# Swaps in a minibinder against a bacterial DUF3788 family protein

The target is a bacterial DUF3788 family protein.

Target sequence: MRPDTPVSGTHQNAFIGRIDEPGAGELGTALGSAKALWDGLVAGIVAQHGADQEWKSYSPKSGWALRLKRGKRTILWLSPFDGCFEVLFILGDKALAAARHSGLSARGLRALEQAIRYPEGTGVRLLVKGPADLPVIQKLAVLKLEH

Starting binder, 65 residues: QPSFEELLEMLANLGGPGDDIRPIIHLLDDRKDDKDDEEKTIKIAARYLKEYKEKIKEKEKEKEQ

In silico complex, binder last:
């Protein structure tokens, strides 16, 4: 047993220590084959919902994340990792309840179940490594904006 | 008294990879944009900062034992 190896399931933001937001080339290098999934998701959300994009970093220690928003409403956040990325939804109780009853896949339902609930909202995290991870994200984006 | 942006930076500096603090930071930033109650959101942020500082102190004590 090798229990003193760092937890491999804990992903680190690809842009820790960066002062300036990531460029498209740097993003492609970090994401590798996941770049196509990232681009397709972002383009889809922009086209379907009229989303604006904003890169954000709160500290060099935290790295960079992309916010997709419509007006003042955040739709979702994307965090780039090496070879994959994570999507974060902050859902209110109405959106969360709607999501539970929306016919999500087993993967989607597990993400809701594992979500950390705070008094101010629920953080639903979805790791994206392949195309099968995208349909639940597209559905949650609709539900976030409806509620 | 720190600004909202300073509070978020302080929270971001406390967390590490895979830490549950990152959703809190995004949640706070989203809340400020969605609601026009900056003063309330600053108080919530300050509460999370205090809670996370205490969490880190408790973890450090457990490791020393």
């Amino acid at each position: 047993m090798r229990p003193d190896t760092p937890v491999s399931g804990t992903h680190q933001n690809a842009f820790i220590g960066r002062i300036d937001e990531p460029g498209a080339g740097e993003l492609g290098t970090a994401l590798g084959s996941a770049k196509a999934l990232w681009d397709g998701l972002v383009a889809g959300i922009v086209a379907q919902h009229g989303a604006d994009q904003e890169w954000k970093s709160y500290s060099p220690k935290s790295g960079w994340a992309l916010r997709l928003k419509r007006g003042k409403r955040t739709i979702l956040w994307l965090s780039p990792f090496d070879g994959c990325f994570e999507v974060l939804f902050i859902l209110g109780d109405k959106a969360l309840a709607a999501a539970r009853h929306s016919g999500l896949s087993a993967r989607g339902l597990r993400a809701l179940e594992q979500a950390i609930r705070y008094p101010e909202g629920t953080g639903v995290r979805l790791l994206v490594k392949g195309p099968a991870d995208l349909p639940v994200i597209q559905k949650l984006a609709v539900l976030k904006l409806e509620h | 008294q720190p600004s909202f942006e300073e509070l978020l930076e302080m929270l971001a500096n406390l967390g590490g990879p895979g830490d549950d603090i990152r959703p809190i930071i995004h949640l706070l930033d989203d809340r400020k944009d969605d609601k026009d109650d900056e003063e309330k959101t600053i108080k919530i942020a300050a509460r999370y900062l205090k809670e996370y500082k205490e969490k880190i102190k408790e973890k450090e004590k457990e490791k020393e034992q």

Every structure and outcome here comes from computational prediction of the interface, not from measurement.

## E9F, I25E and D30N

Q: What would you expect from E9F, I25E and D30N, compared with the reference, meaning the best design so far?

A: Expect much weaker binding. In the starting binder, Glu9 in helix 1 grazes target Tyr58 and Ser59. In helix 2, Ile25 rests on that same tyrosine, while Asp30 forms a salt bridge with target Arg67 and hydrogen bonds with Thr74 and Trp77. The variant has no reliable predicted pose, so no single swap can be blamed.

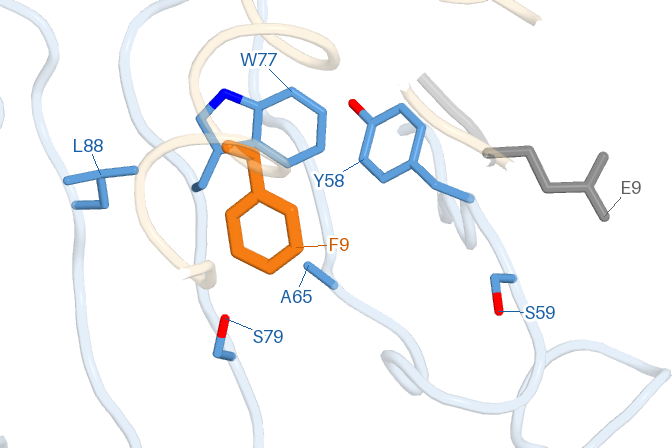
E9F near target Tyr58 and Ser59, with the variant overlaid on the earlier pose, the old side chain gray, the new one orange and target residues blue. Dashes in these pictures mark polar contacts in a single prediction; a bond that most other predictions lack is treated as absent in the text.

## Y48W

Q: Could Y48W give the binder a tighter hold?

A: No, the predicted hold is looser. Binder Tyr48, in helix 3, lies against target Tyr118 and Glu120 and hydrogen-bonds to the glutamate. Tryptophan keeps that bond and the Tyr118 contact but no longer nestles against Glu120, perhaps because its larger ring fits less well.

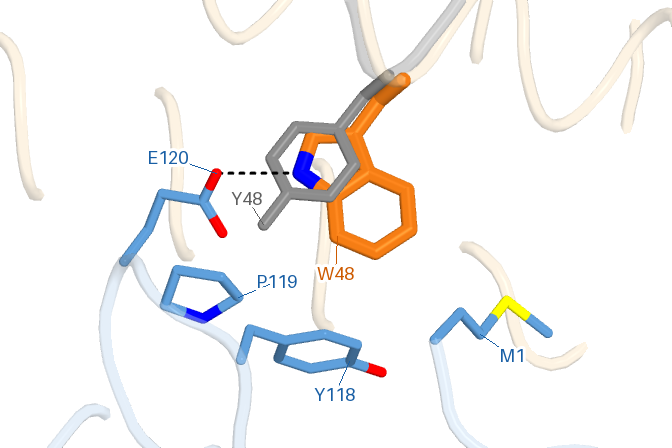
Y48W beside target Tyr118, Pro119 and Glu120.

## D30F

Q: Does the D30F variant outperform the reference?

A: No, it is predicted to underperform badly. Phenylalanine reaches target Ile90 and Lys144 but gives up the aspartate's salt bridge and both hydrogen bonds. Binder Asp29 also loses its bridge to target Arg67. A bulky ring with no polar group seems ill suited to this partly polar site.

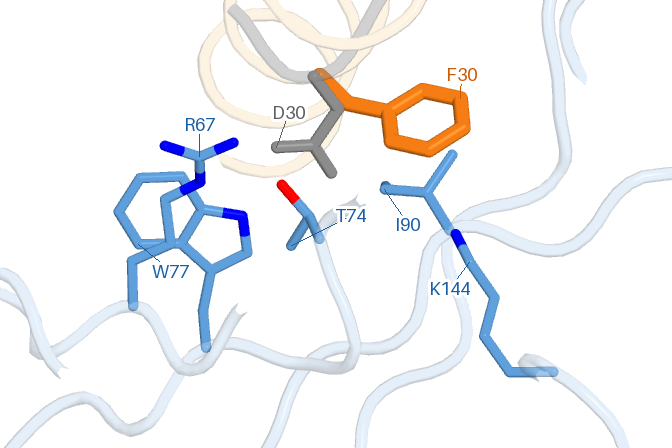
D30F among target Arg67, Thr74, Trp77, Ile90 and Lys144.

## P17F, R47V and Y48F

Q: What would you expect from P17F, R47V and Y48F together?

A: Expect roughly unchanged binding, so the reference stays. Binder loop position 17 touches target Gln12 with either side chain. Val47 drops the arginine's salt bridge to target Glu120, and Phe48 loses its contacts with that glutamate while staying against Tyr118. These links to Glu120 may be dispensable, unless the swaps offset one another.

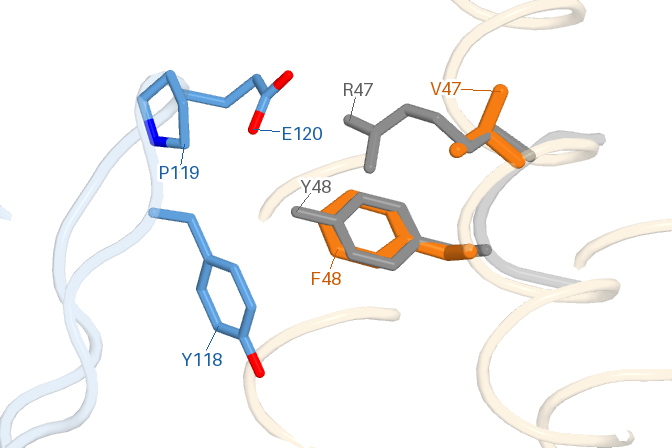
Y48F and R47V near target Tyr118, Pro119 and Glu120.

## P23E

Q: Could P23E tighten the binder's hold?

A: Yes, the modelled hold is tighter, and this design becomes the reference. Binder Pro23, in helix 2, sits against target Leu88, Tyr118 and Arg125. Glutamate keeps all three contacts, reaches Gly123 and forms a salt bridge with Arg125. It probably helps by supplying a complementary charge without sacrificing packing.

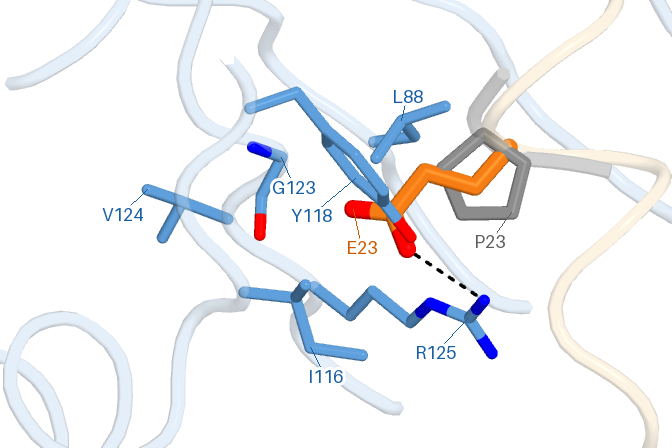
P23E among target Leu88, Tyr118, Gly123 and Arg125.

## E9L

Q: Does the E9L variant bind better than the new reference?

A: No, it underperforms in the prediction. Binder Glu9 only brushes target Tyr58 and Ser59, whereas leucine settles against Ser59. The contacts do not explain the decline.

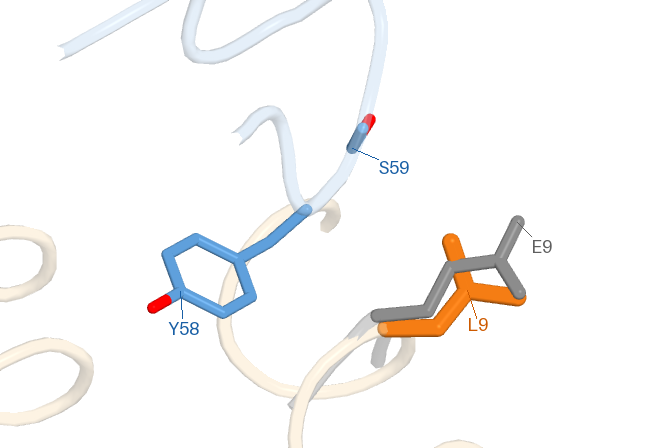
E9L next to target Tyr58 and Ser59.

## E9D

Q: What would you expect from E9D, which shortens that side chain and keeps its charge?

A: Expect much weaker binding. Binder Asp9 just skims target Tyr58, and farther away binder Asp30 trades its salt bridge with target Arg67 for one with Lys144. Aspartate favors helices less than glutamate does, which might contribute, but that would not explain the leucine result.

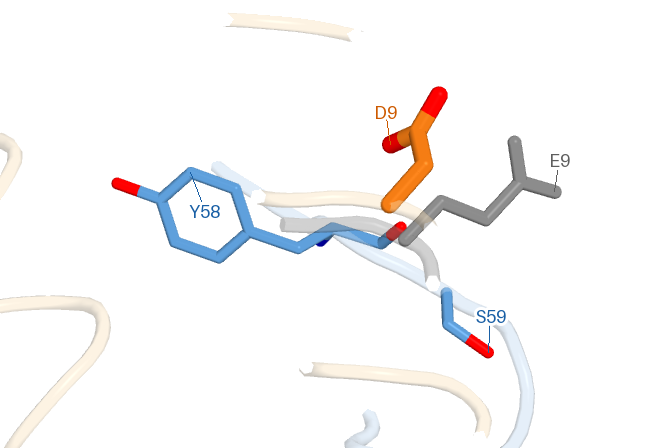
E9D next to target Tyr58 and Ser59.

## L8M, H26N and L27I

Q: Could L8M, H26N and L27I give a tighter hold?

A: No, the computed hold stays similar, and the swaps are not kept. Binder Met8 preserves the leucine's contact with target Tyr58, and Ile27 preserves those with Ile90, Tyr118, Glu120 and Gly121. Replacing binder His26 with asparagine loses target Tyr58 and Trp77, leaving Leu88. Salt bridges form and break elsewhere, so gains may mask losses.

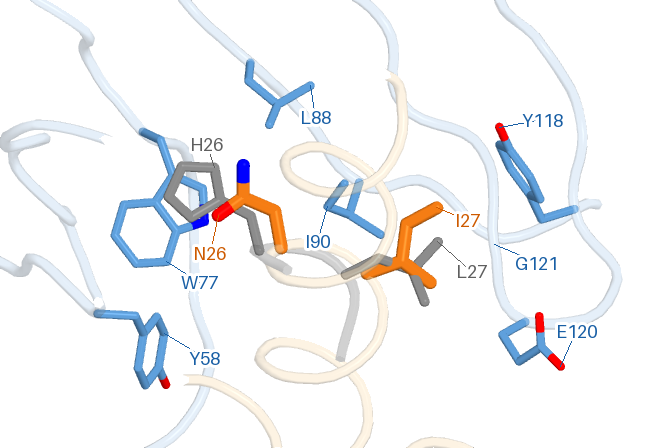
L27I and H26N facing target Tyr58, Trp77, Leu88, Ile90 and Tyr118.

## P17L, D20N and H26D

Q: Does the variant with P17L, D20N and H26D outperform the reference?

A: No, it is predicted to fall far behind, with no dependable pose. In the reference, binder Pro17 grazes target Gln12, Asp20 hydrogen-bonds to target Tyr118, and His26 lies against target Tyr58, Trp77 and Leu88. Burying a charge among those last three could be costly, but H26D is not tested alone.

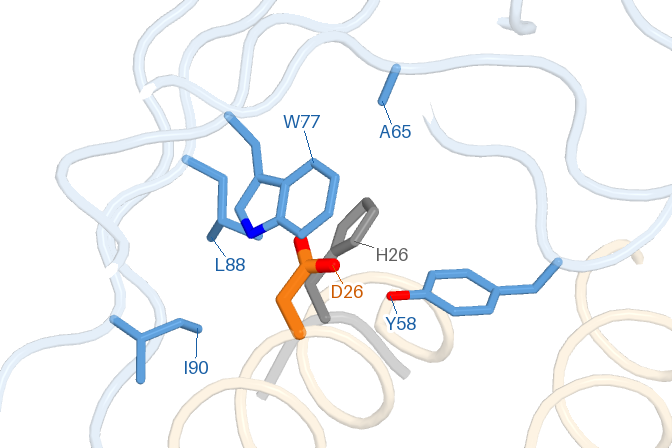
H26D near target Tyr58, Trp77 and Leu88.

## D34E

Q: What would you expect if D34E were applied?

A: Expect stronger binding, making this design the reference. Binder Asp34, late in helix 2, hardly reaches target Lys72 and Arg73. Glutamate lies along Arg73 and hydrogen-bonds to the backbone of Thr74. One extra methylene apparently brings the acid within reach of this positively charged edge.

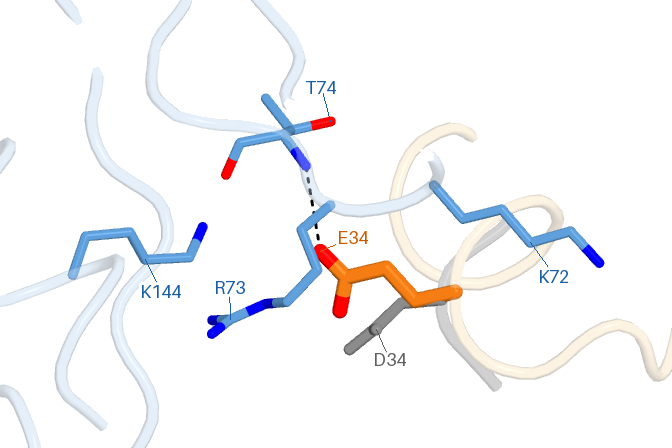
D34E beside target Lys72, Arg73, Thr74 and Lys144.

## D29N, D33V and E34Q

Q: Could D29N, D33V and E34Q, all in helix 2, strengthen the hold?

A: No, the predicted hold is far looser. Binder Asn29 keeps its contacts with target Tyr58 but loses the bridges to Lys56 and Arg67. Binder Val33 touches target Lys72 instead of bridging to Arg67 and Lys69, and Gln34 loses the bond to target Thr74. Removing three acids opposite a basic surface is the likely cause, though their shares are unknown.

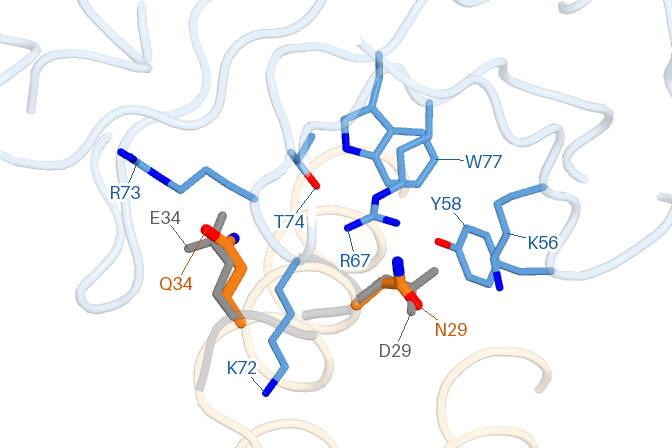
D29N and E34Q facing target Lys56, Tyr58, Arg67, Arg73 and Thr74.

## D20N

Q: Does D20N alone outperform the reference?

A: No, the two are predicted to perform alike, and the reference stands. Binder Asp20, early in helix 2, now only skims target Ile116, Tyr118 and Arg125. Asparagine meets Ile116 and hydrogen-bonds to Tyr118, while binder Asp19 loses its backbone bond to target Arg125. A charge at position 20 seems optional.

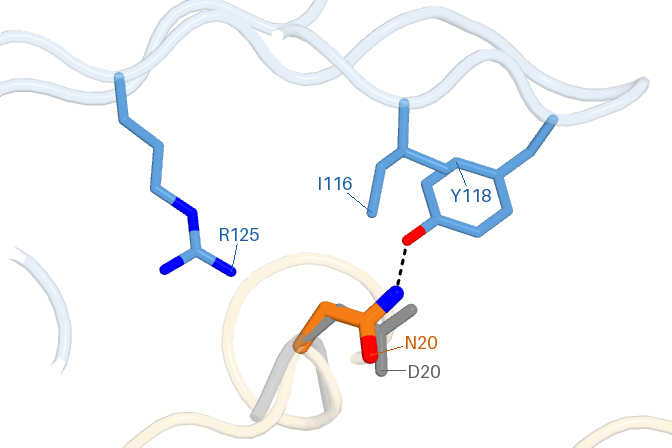
D20N near target Ile116, Tyr118 and Arg125.

## N13A, I25M and E34Q

Q: What would you expect from N13A, I25M and E34Q?

A: Expect weaker binding. Binder Ala13, in helix 1, loses the asparagine's hydrogen bond to target Ser59. Met25 stays against target Tyr58 and adds a backbone bond with it. Gln34 still touches target Arg73 but again lacks the bond to Thr74. Either lost bond could account for the decline.

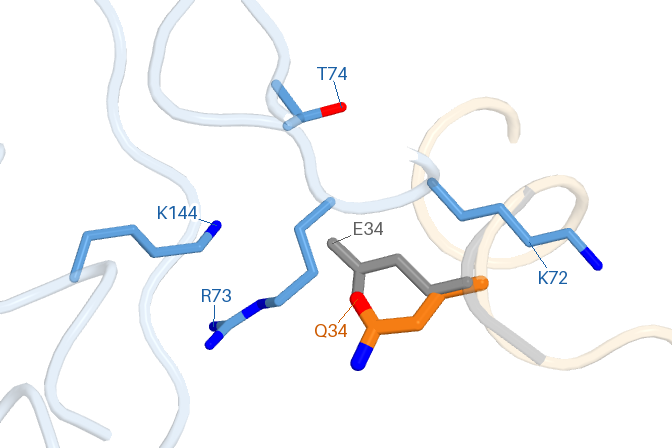
E34Q beside target Lys72, Arg73, Thr74 and Lys144.

## D19S

Q: Could D19S give the binder a firmer grip?

A: No, the modelled grip stays similar, so the swap is set aside. Binder Asp19, in the loop before helix 2, has a backbone hydrogen bond with target Arg125, which serine only brushes. That bond appears to add little.

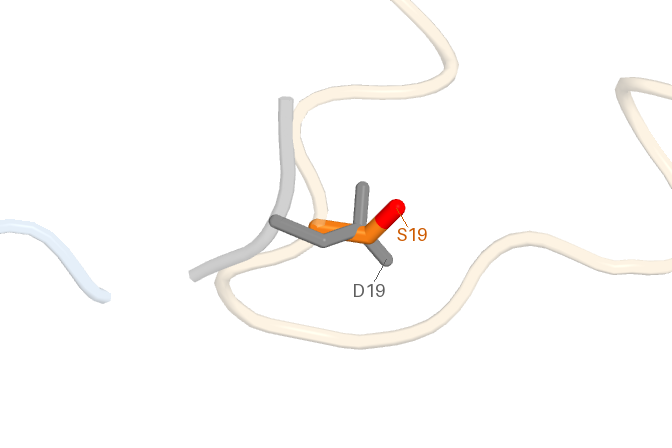
D19S, with no target residue close enough to be drawn.

## G18T

Q: Does the G18T variant outperform the reference?

A: No, they perform alike in the prediction, and glycine stays. Neither residue at this binder loop position makes a lasting target contact.

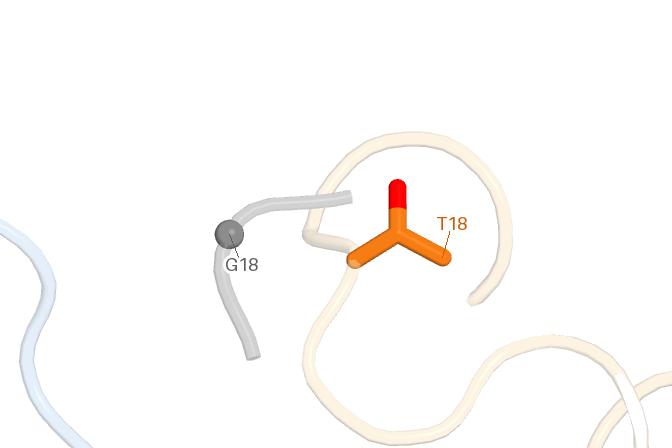
G18T, with the old binder overlaid on the new pose and no target residue near enough to show.

## Q1G, D20N and D30T

Q: What would you expect from Q1G, D20N and D30T together?

A: Expect stronger binding, and all three swaps enter the reference. Binder position 1 has no steady contact before or after, and Asn20 hydrogen-bonds to target Tyr118. Binder Thr30 gives up the bridge to target Arg67 and the bond to Thr74, but keeps the bond to Trp77 and fits against Thr74 and Ile90. Binder Asp29 gains contacts with target Arg67 and Trp77.

Since D20N alone changes little, D30T is a plausible contributor, though no design isolates it. Unlike phenylalanine, threonine offers both a small nonpolar surface and a hydroxyl.

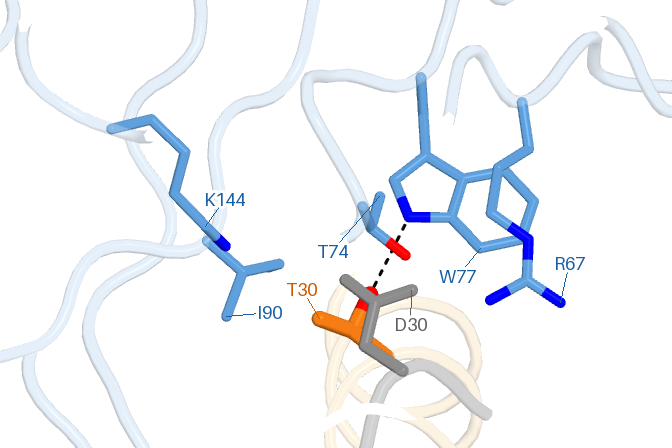
D30T among target Arg67, Thr74, Trp77, Ile90 and Lys144.

## G18T with Gly1, Asn20 and Thr30

Q: Could G18T tighten the hold of this new reference?

A: No, the predicted hold stays similar, and the swap is not kept. Binder Gly18 grazes target Gly9, while threonine finds no stable partner. Binder Asn13 also loses its contact with target Lys61, at little apparent cost.

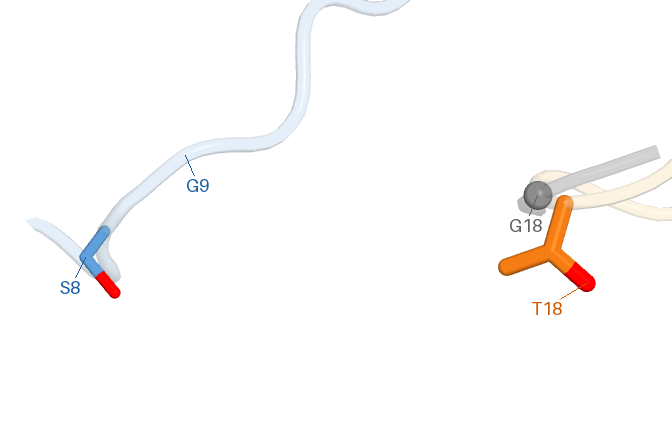
G18T near target Ser8 and Gly9.

## What this target wants

The best design carries Q1G, D20N, P23E, D30T and D34E. It is predicted to bind far better than the start, with a confidently modelled interface.

Final sequence: GPSFEELLEMLANLGGPGDNIREIIHLLDTRKDEKDDEEKTIKIAARYLKEYKEKIKEKEKEKEQ

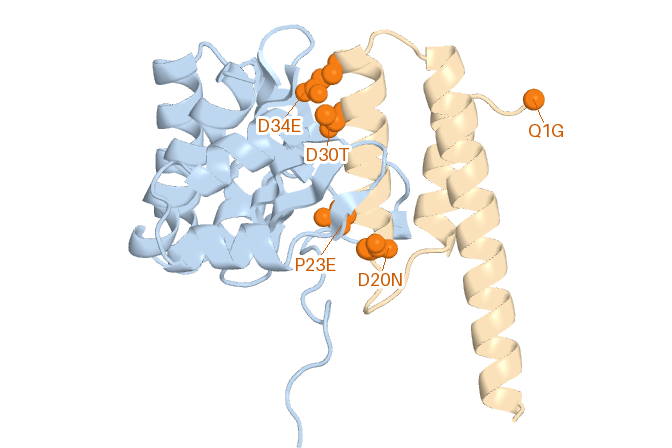
The final complex, with the target pale blue, the binder pale orange and the side chains that differ from the start as orange spheres.

The predictions favor an interface carried by binder helix 2, with acids facing the target's basic residues. Glu23 pairs with target Arg125, Asp29 with Lys56 and Arg67, Asp33 with Arg67 and Lys69, and the long Glu34 with Arg73 and Lys144. At binder position 30, small, polar threonine appears to suit target Thr74, Trp77 and Ile90.

The modelled packing centers on two target tyrosines. Binder Leu8, Ala12 and Ile25 cover Tyr58, while Ile24, Leu27 and Tyr48 meet Tyr118, so nonpolar or aromatic side chains look appropriate there. Between them, binder His26 rests on target Trp77 and Leu88. Binder positions 18 and 19 tolerate the swaps tried.

The predictions disfavor phenylalanine at binder position 30, tryptophan at 48, and leucine or aspartate in place of Glu9. With less certainty, since these swaps come in groups, they also argue against neutralizing the acids at 29, 33 and 34, removing Asn13, or placing an acid at 25 or 26.